Interviewer: The target is a tyrosine-type recombinase/integrase from unclassified Okeania.

Target sequence: MGNSTTKVERDYLYRNELESLFKAAKASNRGTRNYALLLVMYRHGLRRSEAVAMQWQDINFPGEEIYIKRAKGSVSGSAPLWKDELVALRNYQRESGDRSFGTVWQGWKNKPLTAKAIYKIIKELGKTIGLDIHPHQLRHSCGYHLINNGNELRLVQQLLGHKEINNTVRYTKLAAGALRALVN

Starting minibinder: DPELDRLGDDFLRDLEVYVKNLAGLRAEAKATGTQAAVDKADKYREKNAKRAFKQFKAWDARHDSLN

This is the structural model for those sequences.
């Protein structure tokens, strides 16, 4: 197995490594697509199969949220979109014919990207910044940085993709605890 | 799957404690404005965030092995 890059031994990327990766994505051929893709995958901890399944009708631009269809065994649901994601997704939408239905991520001859194609995109972009990056590191980076910052429990719960439909009691208890700590 | 459930429960329980304690330490740092209080919150975060992340990875790996 040939490797002309430095393997990232951590299961997550440092913020400066993420920033370099996003900058490389913007500068790549198909940069508007690649940047939006990697940004959304990072911010929502998407598996490649979940990214492939994204559809334009799942994105609510006026409401600034997206419905995320999670892999089998995980819980689907709505999540807020960050300002940078909204801009990136709109820029890609304009470049791709202002589509409002169908698969978001497309490649050669406007065919939907596959999970394998996303793997290759991430590997190639990592190579341009001298790093051997695996796609799972984007999902783990999302998890690590949310946890490390002590961020809102709802966002952490969405990363978990927990199957339990009646987790509402536990979820509500965690949120109440976080609010109590803020007041005190 | 009972192992997946246990991993998730352990992670969520420990995450709740971590988030609560970190919020408290950050509130103290804001109230006092001292570098010592900021450093205390950062040291707590560094140690405990890594532990919580390890639990998240264990849960995520178990989930993926079943699907």
């Amino acid at each position: 197995m040939g490797n002309s890059t430095t393997k990232v031994e951590r299961d997550y990327l440092y913020r400066n490594e993420l920033e370099s990766l996003f900058k490389a994505a913007k500068a790549s051929n198909r940069g508007t697509r690649n940047y939006a893709l990697l940004l959304v995958m990072y911010r929502h901890g998407l598996r490649r199969s979940e990214a492939v399944a994204m559809q334009w009708q799942d994105i609510n631009f006026p409401g600034e949220e997206i419905y995320i269809k999670r892999a089998k065994g995980s819980v689907s649901g709505s999540a807020p979109l960050w300002k940078d994601e909204l801009v990136a997704l709109r820029n890609y939408q304009r470049e791709s014919g202002d589509r409002s239905f169908g698969t978001v991520w497309q490649g050669w001859k406007n065919k939907p990207l596959t999970a394998k194609a996303i793997y290759k995109i991430i590997k190639e972009l990592g190579k341009t910044i001298g790093l051997d990056i695996h796609p799972h590191q984007l999902r783990h980076s999302c998890g690590y940085h949310l946890i490390n910052n002590g961020n809102e429990l709802r966002l952490v719960q969405q990363l978990l993709g927990h199957k339990e439909i009646n987790n509402t009691v536990r979820y509500t208890k965690l949120a109440a605890g976080a609010l109590r700590a803020l007041v005190n | 799957d009972p192992e997946l459930d246990r991993l998730g429960d352990d992670f969520l329980r420990d995450l709740e404690v971590y988030v609560k304690n970190l919020a408290g330490l950050r509130a103290e740092a804001k109230a006092t404005g001292t570098q010592a209080a900021v450093d205390k919150a950062d040291k707590y975060r560094e140690k405990n965030a890594k532990r919580a992340f390890k639990q998240f990875k264990a849960w995520d790996a178990r989930h993926d092995s079943l699907n």

Designer: All structures and binding effects here are predictions rather than measurements, and they may be mistaken.

Interviewer: The first round makes L15F, K20M and A23I in the binder's first helix. What happens?

Designer: Predicted affinity is lower, so the starting design remains our template. Phe15 lies against the target's Ile147, Leu153 and Val156, just as leucine does, while positions 20 and 23 make no lasting contact before or after. The binder's Asp60 even gains a hydrogen bond to target His136, so the contacts don't explain the decline.

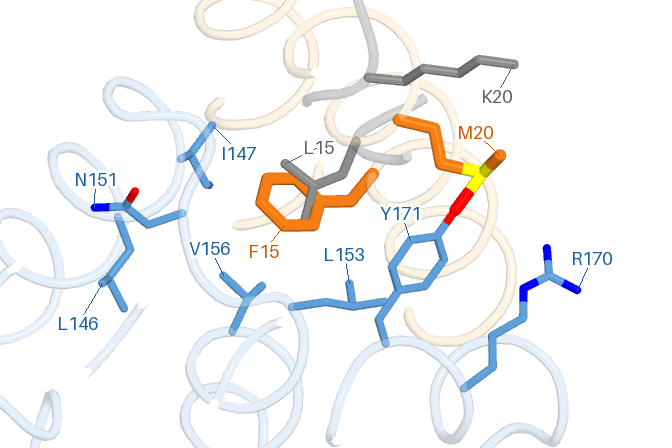
L15F and K20M near target Ile147, Leu153 and Val156, with old side chains gray, new ones orange and target residues blue. Here and below, any dashes link polar atoms that lie close in one sampled model; a bond that most other predictions lack is treated as absent in the text.

Interviewer: What about L22F in the first helix with F53Y in the second?

Designer: The pair is predicted to bind far worse. Phe22 rests on target Gly150, which leucine only grazes. Tyr53 keeps phenylalanine's contacts with the target's Tyr12, His140 and Tyr144 but loses Asp11. The added hydroxyl may fit poorly there, though either mutation could be responsible.

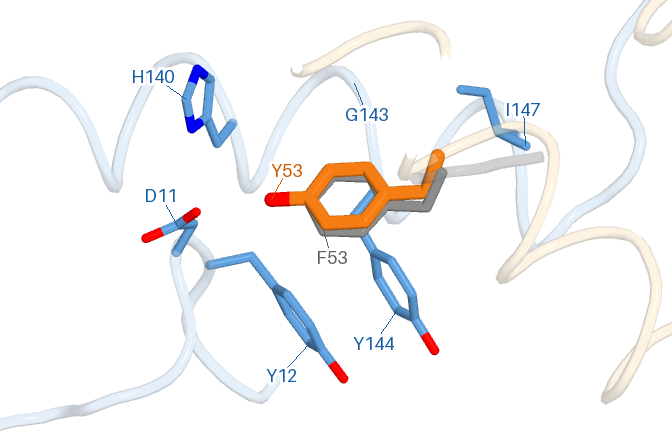
F53Y among target Asp11, Tyr12, His140 and Tyr144.

Interviewer: And A49L, F53L and N67W together?

Designer: They are strongly disfavored by the calculation. In the template, Ala49 sits against target Asn148, Phe53 meets that cluster of rings, and Asn67, in the binder's tail, brushes target Lys72 and Gly73. The variant cannot be placed reliably, so there are no new contacts to interpret.

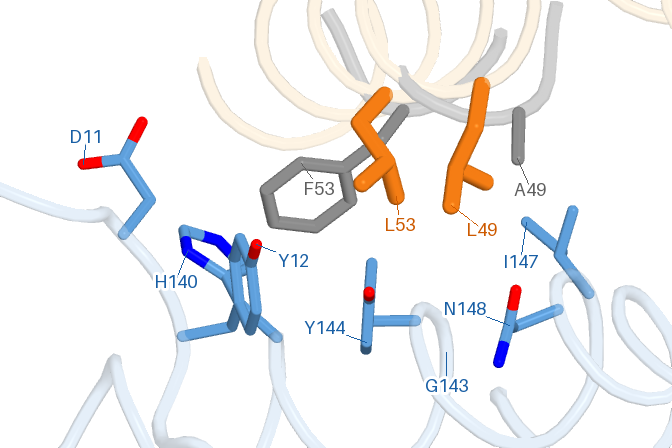
F53L and A49L with target Tyr12, His140, Tyr144 and Asn148.

Interviewer: How do L22N and R45Q fare?

Designer: They are predicted to diminish binding sharply. Position 22 still only skims target Gly150. Arg45 packs against and hydrogen-bonds to target Asn148, whereas the shorter glutamine just bonds to its backbone. The binder's Arg26 also loses its bond to the backbone of target Asn149, suggesting a loosened polar edge.

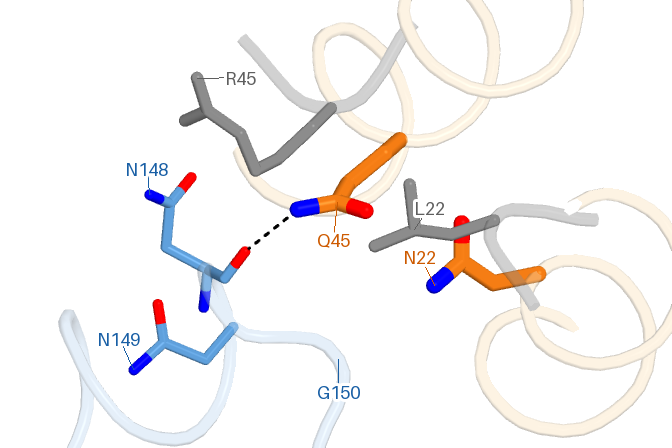
R45Q and L22N beside target Asn148, Asn149 and Gly150.

Interviewer: What does F11L do alone, in the first helix?

Designer: It is predicted to bind better and becomes the template. Phenylalanine contacts target Ile147, while leucine meets Leu160 instead. The binder also gains contacts from Leu4 to target Gly73, Arg26 to target Asn151 and His63 to target Ala71, although Trp59 leaves target His162. A smaller hydrophobic side chain may let the helices settle more comfortably.

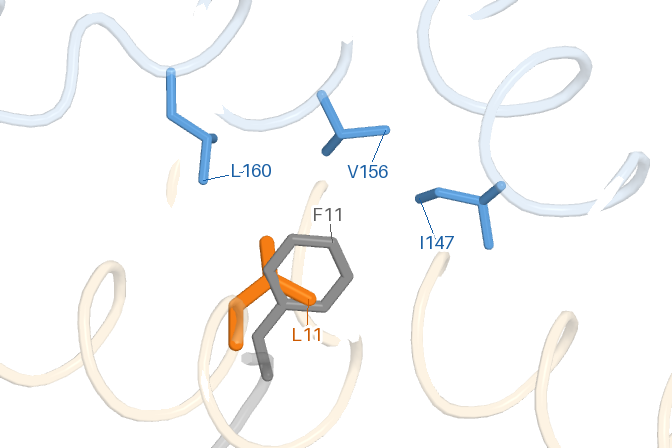
F11L with target Ile147, Val156 and Leu160.

Interviewer: And F53L by itself?

Designer: Predicted affinity is far lower, and no dependable binding arrangement emerges. This isolates the role of Phe53. Leucine is also hydrophobic, so I infer that the site formed by target Tyr12, His140 and Tyr144 needs the size and flat face of a phenyl ring.

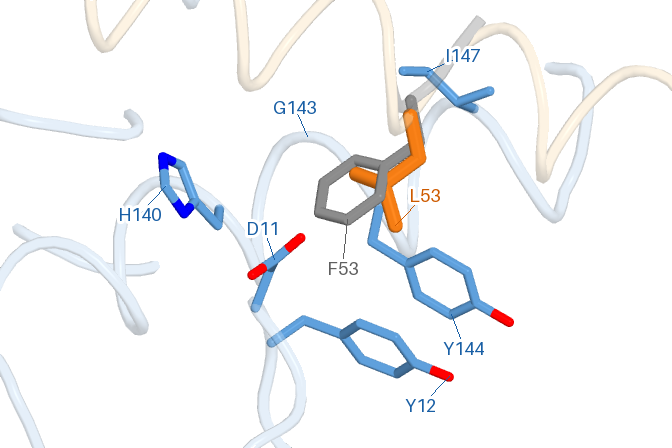
F53L near target Tyr12, His140 and Tyr144.

Interviewer: This round combines D9R, E16K and A52L. What is the result?

Designer: The combination is disfavored by the calculation. Asp9 hydrogen-bonds to target His162, while arginine merely grazes target Glu164. Lys16 keeps glutamate's contact with target Leu153, and Leu52 packs against target Ile147, which alanine scarcely reaches. The lost bond is a plausible cause, but this round doesn't isolate it.

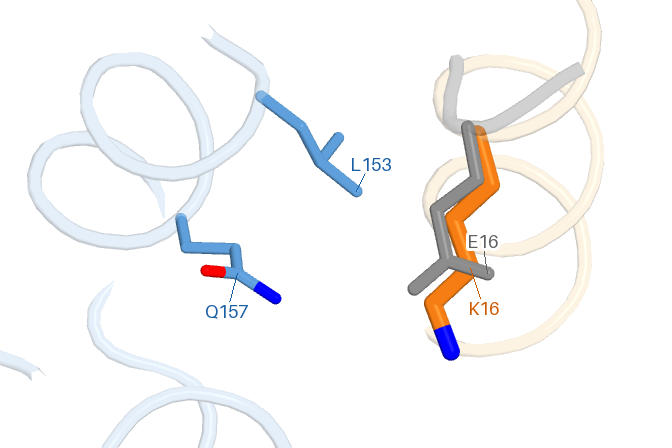
E16K beside target Leu153 and Gln157.

Interviewer: What comes of L12S, A49M and H63D?

Designer: That variant is predicted to bind much worse. Small, polar serine gives up Leu12's packing against target Gln157, Leu160 and His162. At the second helix's end, Asp63 keeps histidine's bond to target Ser74 but loses those to Arg47 and the Lys72 backbone. Met49 adds contact with target Tyr144, yet the losses may outweigh it.

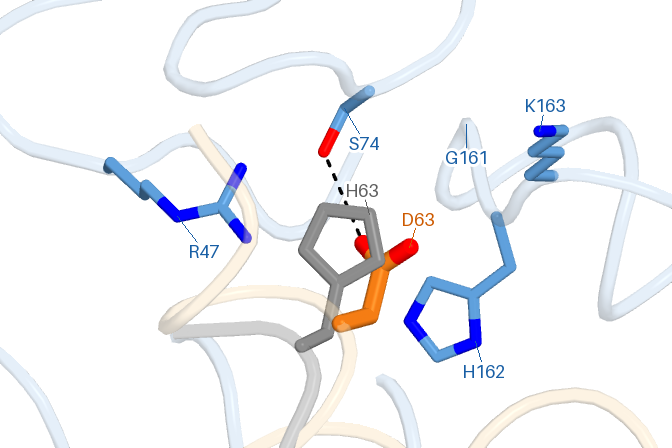
H63D with target Arg47, Ser74 and His162, the old binder laid onto the new pose.

Interviewer: Suppose the mutations are R45H, F53Y and N67W?

Designer: Predicted affinity is much lower. His45 still bonds to target Asn148, now through that residue's backbone, and Trp67 adds contact with target Gly73. Tyr53, however, loses target Asp11 and His140, and the binder's Tyr18 stops packing against target Ile147 and Gly150. Tyrosine at 53 is again a suspect, though never tested alone.

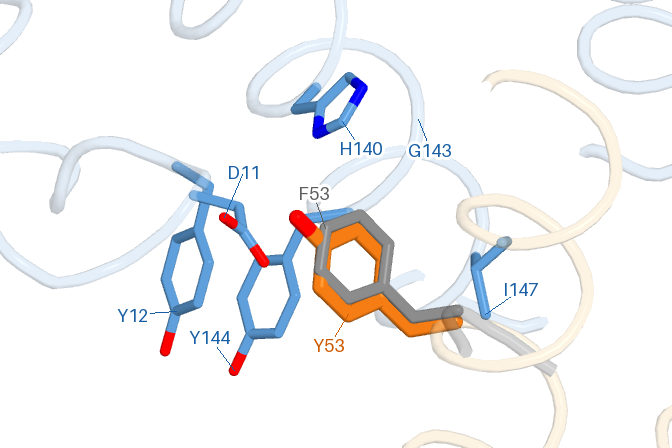
F53Y with target Asp11, Tyr12, His140 and Tyr144.

Interviewer: How about D5K and D9V, early in the first helix?

Designer: Together they are predicted to diminish binding greatly. Asp5 lightly touches target Lys163, whereas lysine lies against target Glu164. Valine's side chain cannot replace Asp9's hydrogen bond to target His162, and the binder's Leu11 and Leu12 both leave target Leu160. Removing these acids may disturb the neighboring hydrophobic packing.

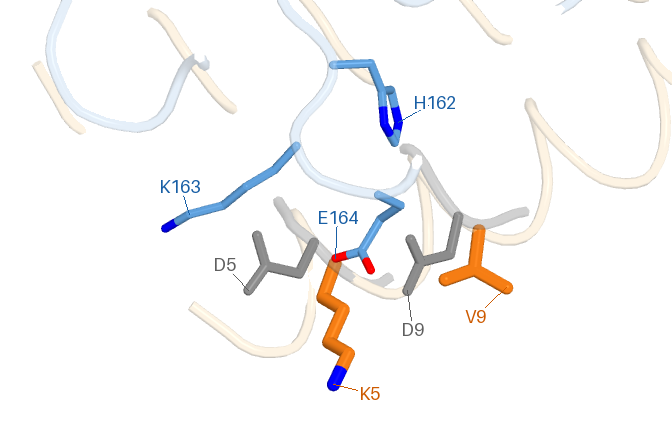
D5K and D9V near target His162, Lys163 and Glu164.

Interviewer: What does D9R do without other mutations?

Designer: It is predicted to bind worse. Arginine loses the bond to target His162 and finds no stable partner. This mutation could therefore account for the decline seen when it accompanies E16K and A52L. A short, acidic hydrogen-bond acceptor seems better suited to that histidine.

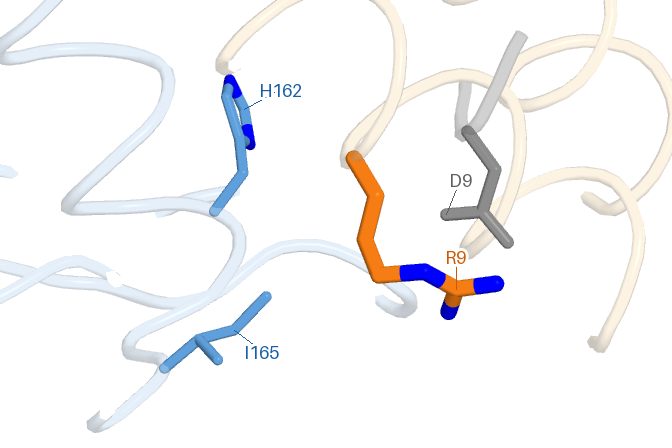
D9R beside target His162 and Ile165.

Interviewer: And D60Q, in the second helix?

Designer: The calculation strongly disfavors it, and the binder's placement becomes uncertain. Asp60 forms salt bridges with target Arg47 and Arg139 and hydrogen-bonds to target His140. Glutamine can form hydrogen bonds, but it is longer and neutral, so it probably cannot satisfy this positively charged site.

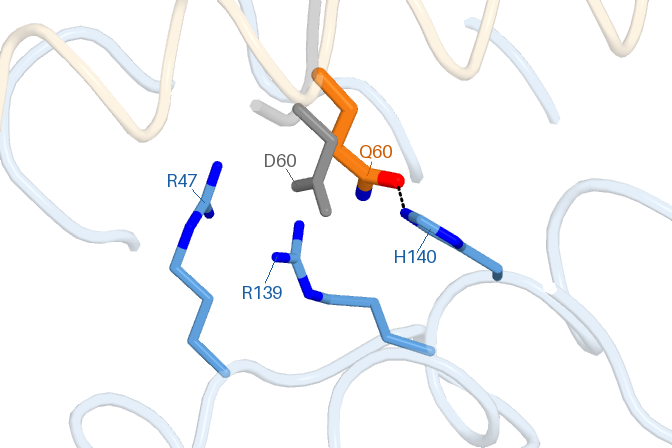
D60Q with target Arg47, Arg139 and His140.

Interviewer: Where do G8S and R62Y lead?

Designer: They are predicted to boost binding, and both join F11L in the template. Ser8, like glycine, only brushes target Leu160 and His162, and position 62 has no consistent contact either way. The binder's His63 even loses its bond to target Ser74, so contacts don't explain the gain. Replacing flexible glycine might steady the first helix, but neither mutation can be credited separately.

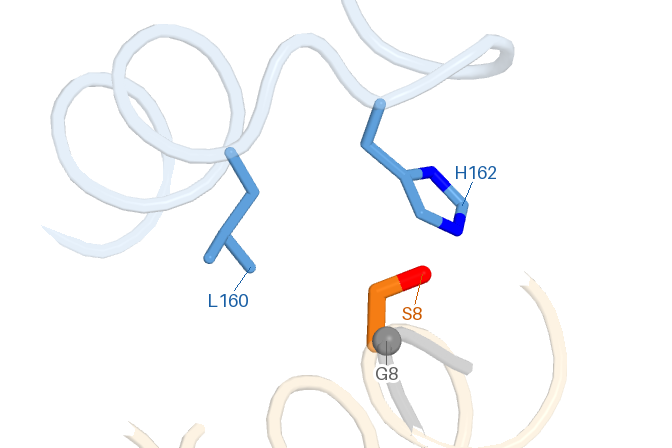
G8S near target Leu160 and His162.

Interviewer: On that template, what about V19L and F53R?

Designer: This pair is predicted to bind far worse. Leu19 touches target Gly150 as valine does. Arg53 keeps target Tyr144 but abandons Asp11, Tyr12, His140 and Gly143 for Ile147 and Asn148. The binder's Tyr18 and Arg26 also lose their bonds to the target backbone. A flexible, charged chain seems a poor substitute for the phenyl ring.

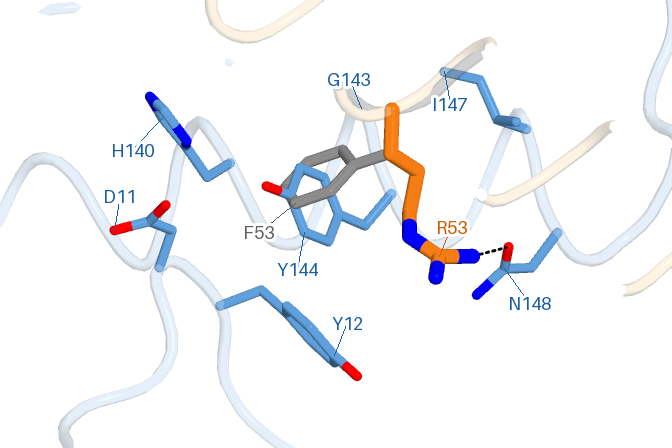
F53R among target Tyr12, His140, Tyr144, Ile147 and Asn148.

Interviewer: What happens with L12S, F56Y and D60E?

Designer: Predicted affinity is far lower, and the binder shifts on the target. Ser12 again gives up leucine's packing. Tyr56 loses phenylalanine's contacts with target His140, Gly143 and Leu159 and bonds to His162. Glu60 keeps the salt bridges but also trades target His140 for His162. Preserving ring and charge may not preserve fit, although Ser12 could explain much of the drop.

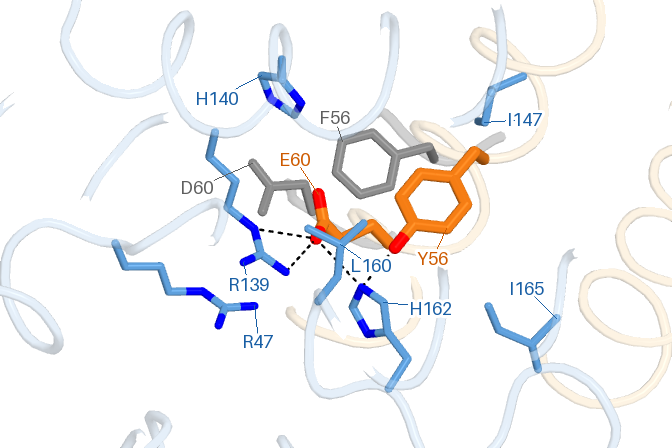
F56Y and D60E with target Arg47, Arg139, His140 and His162.

Interviewer: How does D9N with E16S compare?

Designer: It is disfavored by the calculation. Asn9 fails to keep the bond to target His162, and Ser16 hardly reaches target Leu153, where glutamate packs. Asparagine resembles aspartate in size, so charge may matter at position 9, though the shortened side chain at 16 could contribute too.

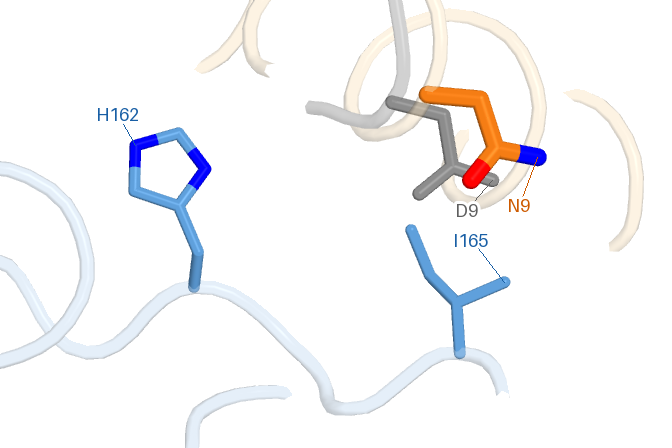
D9N near target His162 and Ile165.

Interviewer: And L12D with V19N?

Designer: They are predicted to diminish binding severely, with no trustworthy model of the complex. In the template, Leu12 lies against target Gln157, Leu160 and His162, and Val19 against target Gly150. Burying charged or polar groups in their place probably costs too much lost hydration.

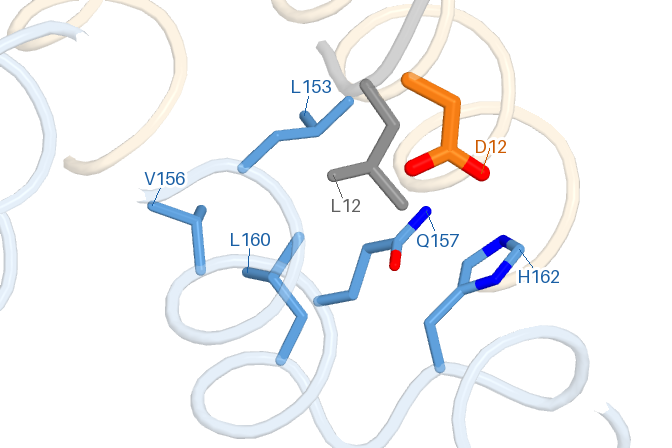
L12D with target Gln157, Leu160 and His162, the variant laid onto the earlier design's pose.

Interviewer: What do S8A, A52L and N67Q give?

Designer: Predicted affinity is higher, and all three enter the template. Ala8 packs against target His162 and Leu52 against target Ile147, where their predecessors make only glancing contact. Gln67 retains asparagine's bond to the backbone of target Lys72. The binder's Ala49 and Phe56 leave Ile147, so Leu52 seems to take over there. Closer packing and alanine's preference for helices may both help, but their shares are unknown.

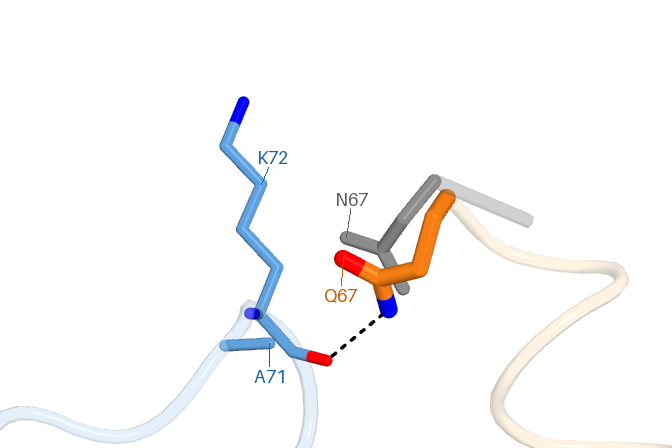
N67Q beside target Ala71 and Lys72.

Interviewer: Which design is best overall?

Designer: This latest template, carrying G8A, F11L, A52L, R62Y and N67Q relative to the start. It is predicted to bind far better than the starting design, and its interface is modelled with confidence.

Final sequence: DPELDRLADDLLRDLEVYVKNLAGLRAEAKATGTQAAVDKADKYREKNAKRLFKQFKAWDAYHDSLQ

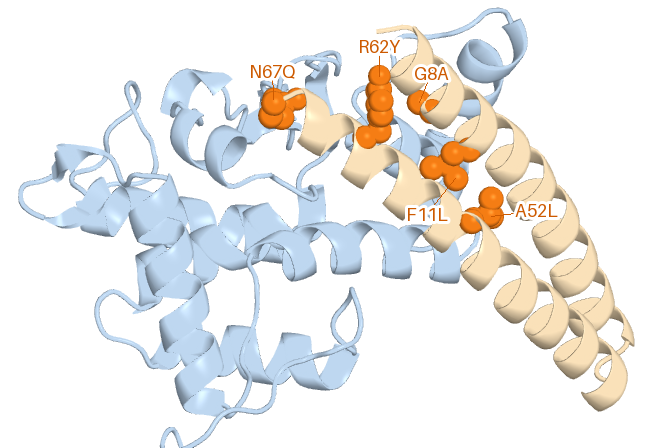
The whole final complex, with the target pale blue, the binder pale orange and side chains that differ from the start as orange spheres.

Interviewer: So what does this target want from a binder?

Designer: The predictions most clearly favor two residues in the second helix: Phe53 against the target's Tyr12, His140 and Tyr144, and Asp60 paired with its Arg47 and Arg139. Nearby, the binder's Asp64 joins those salt bridges, Phe56 covers target Leu159 and Leu160, and Leu52 meets target Ile147.

In the first helix, they favor leucine over phenylalanine at 11, leucine at 12 against target Leu160, and aspartate at 9 for target His162. The binder's Tyr18, Arg26 and Arg45 supply hydrogen bonds along target Ile147 to Asn149.

The predictions argue against leucine at 53, glutamine at 60 and arginine at 9, each tested alone. Tyrosine or arginine at 53 and polar residues at 12 also look worth avoiding, though that evidence comes only from combined mutations.